Tuning an antibody Fv against MraZ

The target is the transcriptional regulator MraZ from Solirubrobacterales: MAFTGTFEHNLDTKNRLTIPSKFRADLSKGVYLSRAVEKVISLYPAETYTAMADQALAGFTNPLSAQARETRRLIYGTALETELDSAGRVMLTPRFLEHAGIGREVVITGVGDCLEIWDRSAWADYDTDLTQRAPELTESLGHTS

The starting antibody Fv: VH: QVQLQESGPGLVKPSETLSLTCTVSGFSVRLRFLHWVRQAPGKGLEWLGVIYNGEFKNYNTPFTSRLTISVDTSKNQFSLKLSSVTAADTAVYYCAREKDDIFEHWGQGTLVTVSS VL: EIVLTQSPDFQSVTPKEKVTITCRASQSVEGDLHWYQQKPDQSPKLLIKHVSQLYSGIPSRFSGSGSGTDFTLTINSLEAEDAATYYCQQGLDWPATFGQGTKLEIK

The site on MraZ centres on strand residues L80, E81, T82 and M91, with helical P94, the loop from E83 to A87, and a basic patch at K14 and R16. Antibody residues are marked VH or VL and numbered sequentially along each chain; unmarked residues belong to MraZ. All structures here are predicted, and every binding outcome is computed from them rather than measured. Each step modifies the reference, the best design so far.

Step 1. VH R30K + VH D100L scores far below the starting design. In the reference, VH R30 forms a salt bridge with E81, and VH D100 hydrogen-bonds to S86 while sitting near the like-charged D85. The variant has no reliable binding pose. Lysine keeps its position's charge, whereas leucine has no side-chain hydrogen bonds to offer, so the second substitution is the likelier cause, though it is not isolated.

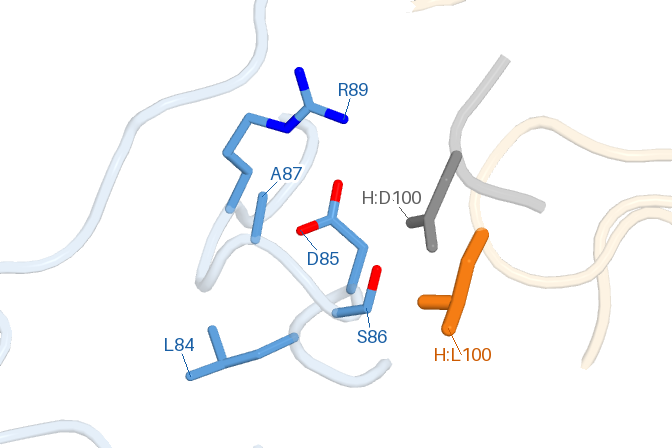
VH D100L beside MraZ D85, S86 and R89, with the old side chain gray, the new one orange and target residues blue. Each close-up shows one of several predicted models, with close polar atoms joined by dashes; a bond that most other predictions lack is treated as absent in the text.

Step 2. With VH L31F, the modelled interface deteriorates sharply. This CDR-H1 leucine rests against E81, and with phenylalanine the Fv cannot be placed with confidence. Both side chains are hydrophobic, which suggests that the larger, rigid ring is a poor fit for the space.

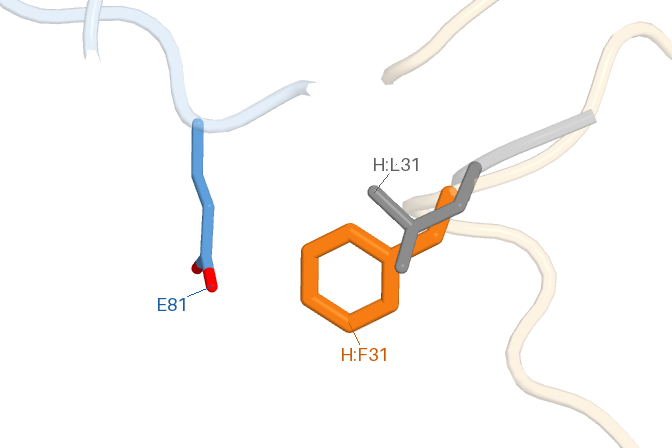
VH L31F next to MraZ E81.

Step 3. VH N58K + VL G31N is predicted to bind more tightly and becomes the reference. Neither position, in CDR-H2 and CDR-L1 respectively, touches MraZ consistently before or after, so the contacts do not explain the gain.

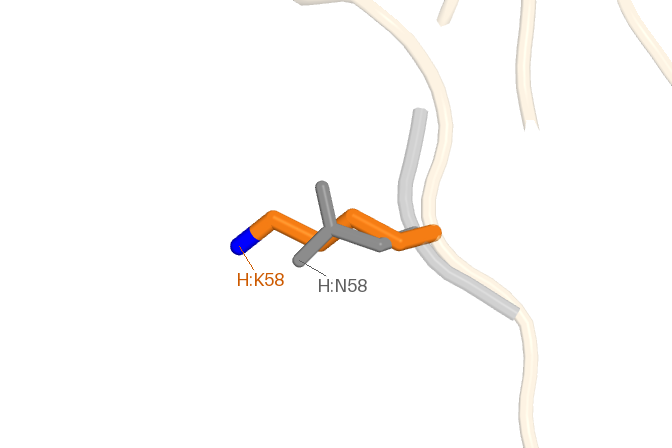
VH N58K, with no MraZ residue near enough to draw.

Step 4. VH Y52F + VH D101F is predicted to bind far more weakly. The reference has a hydrogen bond from VH Y52 to T82 and salt bridges from VH D101 to K14 and R16. The phenylalanines remove both the hydroxyl and the negative charge, and either loss could explain why no convincing pose emerges.

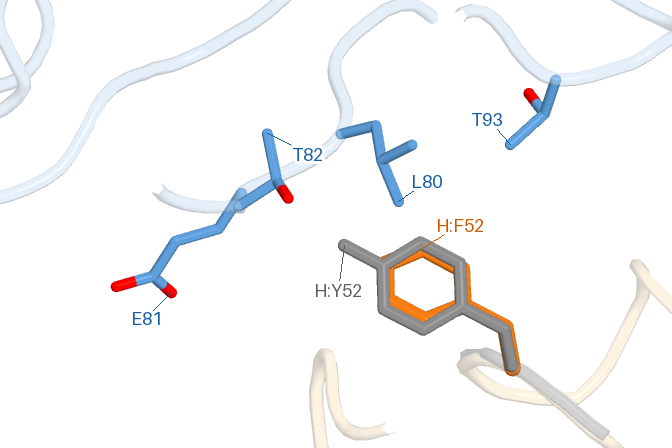
VH Y52F, overlaid on the reference pose, near MraZ L80, E81, T82 and T93.

Step 5. The pair VH E55F + VL W94E scores far below the reference. Beforehand, VH E55 only grazes L80, T93, R95 and F96, while VL W94 in CDR-L3 lies against K14. Afterwards the pose is uncertain. Removing an acid near R95 or a broad ring beside K14 could each be costly.

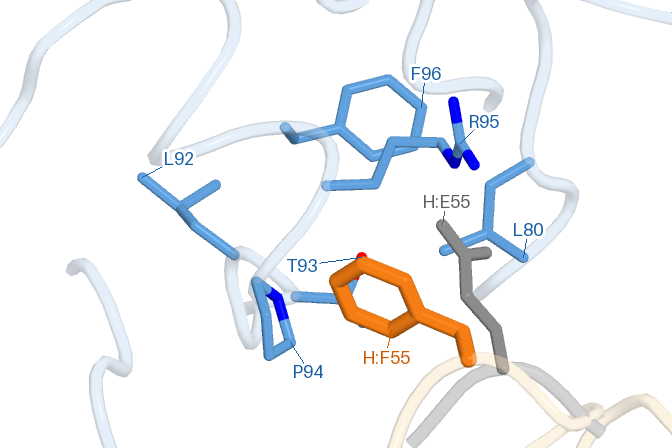
VH E55F, overlaid on the reference pose, near MraZ L80, T93, R95 and F96.

Step 6. VH R30Y + VL L92F scores about level with the reference and is not kept. The tyrosine replaces the salt bridge to E81 with a hydrogen bond. VL F92 retains the backbone hydrogen bond to T13 and adds packing against it, while VH N53 loses its packing against L80. These gains and losses may roughly cancel.

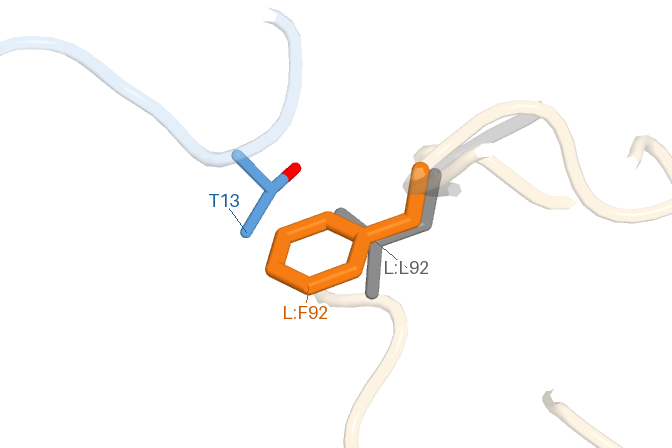
VL L92F beside MraZ T13.

Step 7. With VH Y52W + VH F56M + VH D101E, the modelled interface deteriorates badly. The original residues bond to T82, cover M91 and P94, and pair with K14 and R16, respectively. The variant finds no dependable pose despite keeping aromatic, hydrophobic and acidic character, so exact shape or reach probably matters at one or more of these positions.

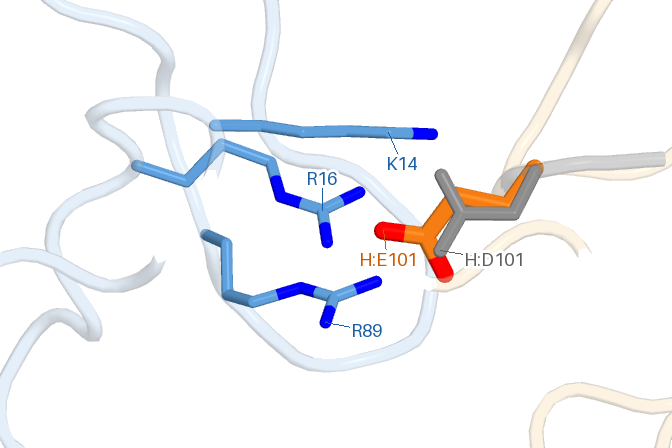
VH D101E, overlaid on the reference pose, with MraZ K14, R16 and R89.

Step 8. Predicted binding is much weaker for VH R32S + VH E98D. In the reference, VH R32 forms a salt bridge with E83, and VH E98 has no lasting contact with MraZ. The variant's placement is unresolved. Short, neutral serine cannot replace that bridge, although shortening VH E98 might also disturb CDR-H3.

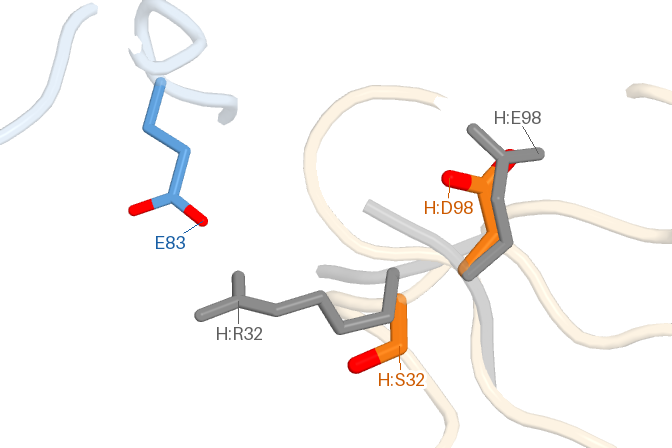
VH R32S + VH E98D, shown with MraZ E83.

Step 9. VL L92Q scores below the reference. The hydrogen bond to T13 survives, as it uses the backbone. The contacts therefore leave the drop unexplained, though this CDR-L3 position may prefer a hydrophobic side chain.

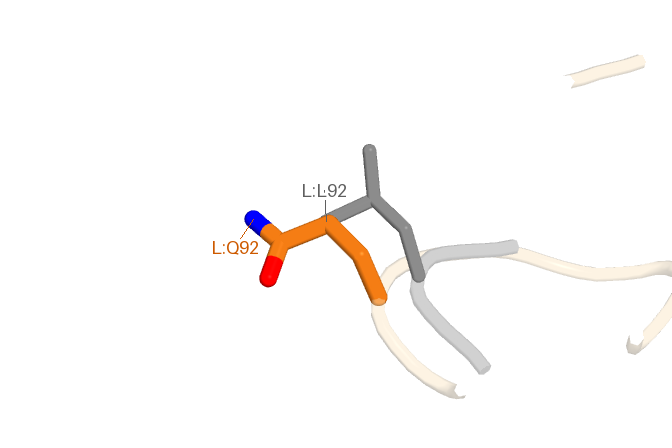
VL L92Q, with no MraZ residue close enough to show.

Step 10. VH S28R leaves predicted binding essentially unchanged, and the reference stays. Serine makes no regular contact, while arginine reaches E81 to form a salt bridge. Since VH R30 already pairs with E81 in the reference, a second positive partner may add little.

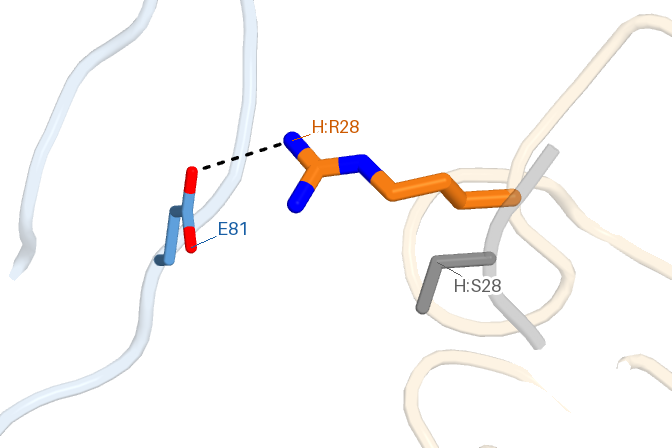
VH S28R beside MraZ E81.

Step 11. VH R30E + VH Y52L + VH N53Q scores far below the reference. VH E30 loses the salt bridge to E81, VH L52 gives up the T82 hydrogen bond and merely brushes T93, and VH Q53 no longer rests on L80. Placing an acid near E81 plausibly adds repulsion, but three contacts vanish together and none can be singled out.

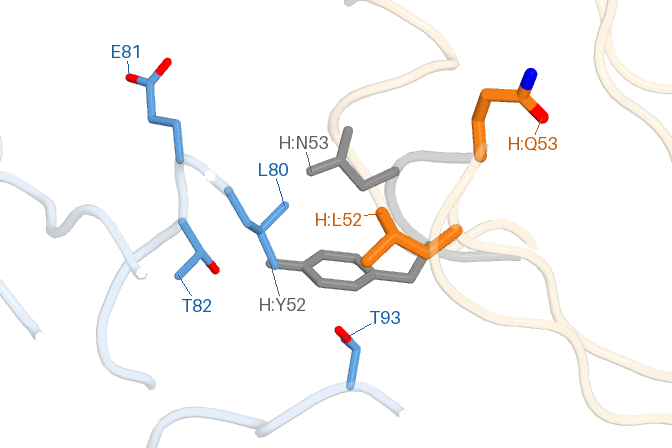
VH Y52L + VH N53Q near MraZ L80, E81, T82 and T93.

Step 12. VH L31W + VH Y52F + VH F56L is predicted to bind much more weakly. No trustworthy pose remains. The substitutions add bulk against E81, remove the hydroxyl near T82 and shrink the side chain covering M91 and P94. The first echoes step 2, but all three may contribute.

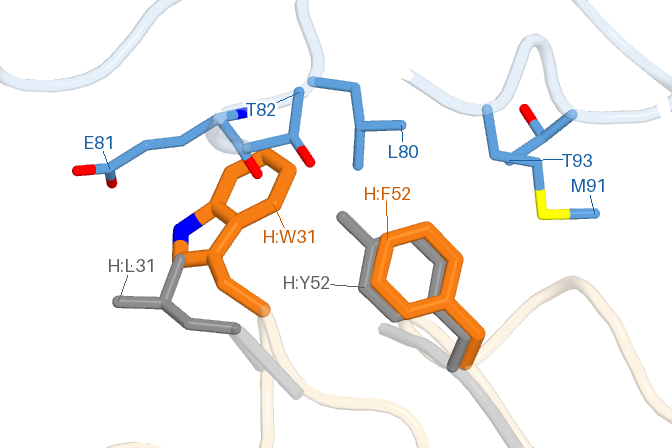
VH L31W + VH Y52F, overlaid on the reference pose, near MraZ E81, T82, M91 and T93.

Step 13. With VH E55S, the modelled interface deteriorates steeply. The glutamate makes only glancing contact with L80, T93, R95 and F96, yet serine leaves the pose in doubt. Such light contacts hardly explain so large a loss. Longer-range attraction to R95 is one possibility, and it would also fit step 5.

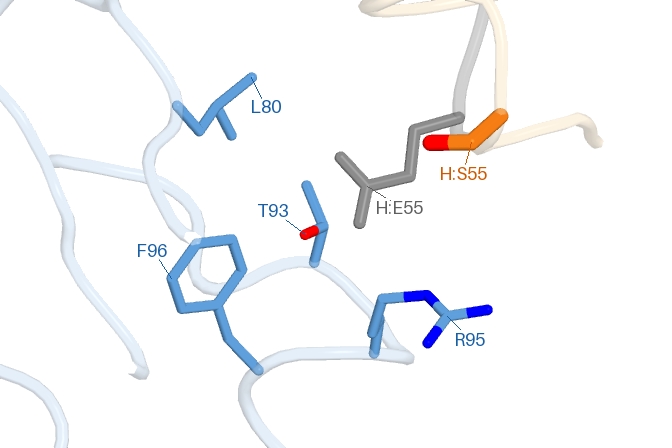
VH E55S, overlaid on the reference pose, with MraZ L80, T93, R95 and F96.

Step 14. VH L31Q + VH Y52R scores far below the reference. Leucine's packing against E81 and tyrosine's bond to T82 give way to an uncertain pose. Although this stretch of MraZ is acidic, flexible polar or positive side chains apparently cannot stand in for that pair's shape.

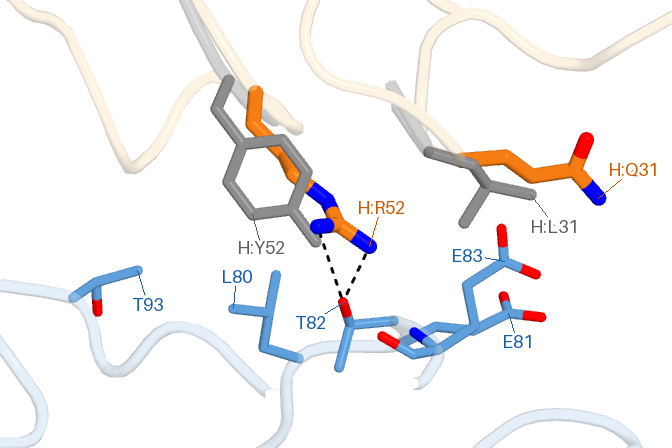
VH L31Q + VH Y52R near MraZ E81, T82, E83 and T93.

Step 15. The modelled interface improves with VH S28R + VH R30K + VH K57T, and all three are carried forward. VH K30 keeps the salt bridge to E81, while VH positions 28 and 57 have no persistent contact before or after. The contacts do not reveal the source of the gain, but lysine's acceptance here points further toward VH D100L as the problem in step 1.

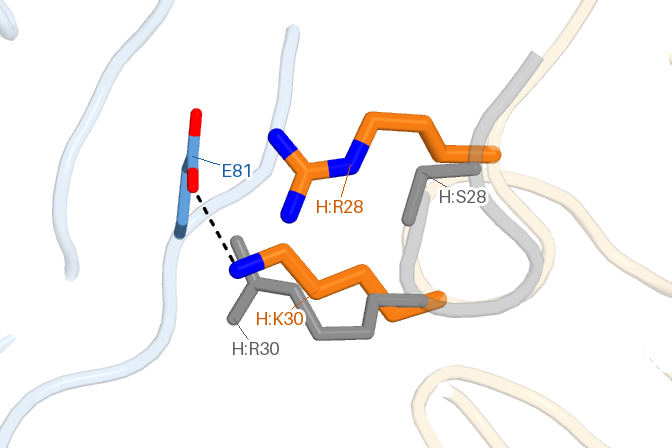
VH S28R + VH R30K, shown with MraZ E81.

Step 16. VH Y52T + VH D101W + VL W94A is predicted to bind far more weakly than the new reference. There, VH Y52 bonds to T82 and leans on M91 and T93, VH D101 bridges to K14 and R16, and VL W94 lies against K14. The variant has no credible pose, plausibly because it loses two aromatic surfaces and puts a bulky neutral ring at the basic patch.

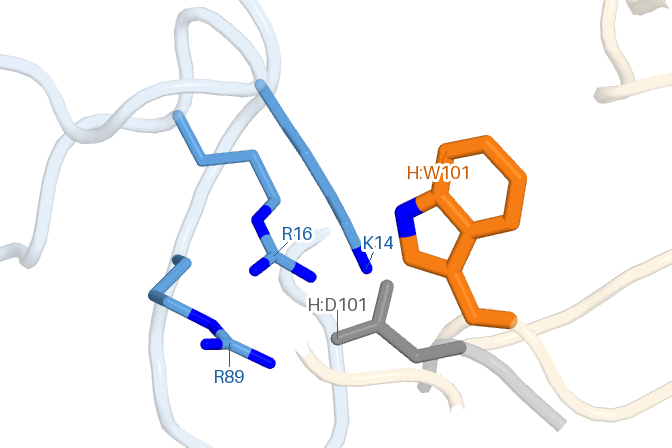
VH D101W near MraZ K14, R16 and R89.

Step 17. VH K99N scores above the reference and is kept. Lysine makes no stable contact, whereas asparagine hydrogen-bonds to both the backbone and side chain of S86. Its neighbour VH D100 gives up its packing and backbone hydrogen bond with S86 and gains a salt bridge to R89, while VH L31 extends its packing to T82 and E83. The short amide seems to take over at S86, freeing the aspartate for a charged partner.

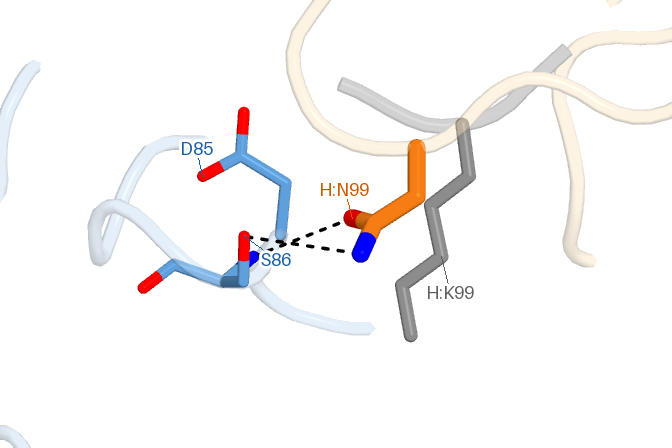
VH K99N beside MraZ D85 and S86.

The best design comes from step 17 and scores far above the start. It carries VH S28R + VH R30K + VH K57T + VH N58K + VH K99N + VL G31N: VH: QVQLQESGPGLVKPSETLSLTCTVSGFRVKLRFLHWVRQAPGKGLEWLGVIYNGEFTKYNTPFTSRLTISVDTSKNQFSLKLSSVTAADTAVYYCARENDDIFEHWGQGTLVTVSS VL: EIVLTQSPDFQSVTPKEKVTITCRASQSVENDLHWYQQKPDQSPKLLIKHVSQLYSGIPSRFSGSGSGTDFTLTINSLEAEDAATYYCQQGLDWPATFGQGTKLEIK

Its interface is predicted with confidence. In this model, VH R28 rather than VH K30 pairs with E81, VH E55 hydrogen-bonds to T93, and VH D101 reaches R89 as well as K14 and R16.

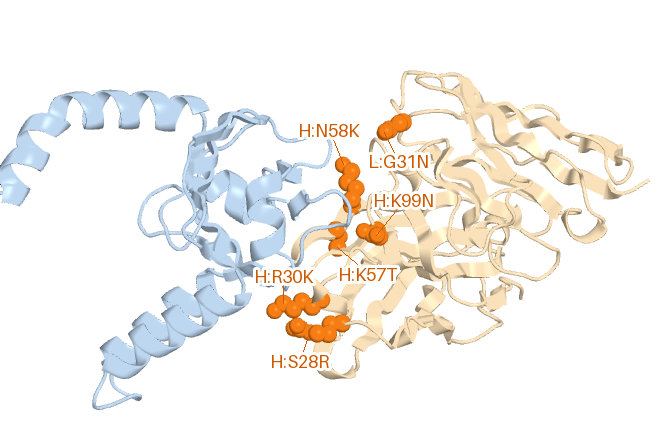
The final complex, with MraZ pale blue, the Fv pale orange and side chains that differ from the start as orange spheres.

The predictions favor a binder that matches both charged regions of this site. Acidic E81 and E83 call for positive side chains in CDR-H1, at VH 28 or 30 and at VH 32, although a hydrogen-bonding tyrosine at VH 30 is tolerated in one combination. Basic K14, R16 and R89 are met by aspartates at VH 100 and 101, with VL W94 against K14. Asparagine at VH 99 suits the S86 loop and is the only gain traced to a single substitution.

Along the strands, the models favor leucine at VH 31, asparagine at VH 53, glutamate at VH 55, and the rings of VH F33, VH Y52 and VH F56 around M91. They argue most directly against phenylalanine at VH 31, serine at VH 55 and, less strongly, glutamine at VL 92. Replacing VH Y52 or VH D101 also looks risky: every variant that does so scores far lower, even with conservative replacements, although neither is ever changed alone.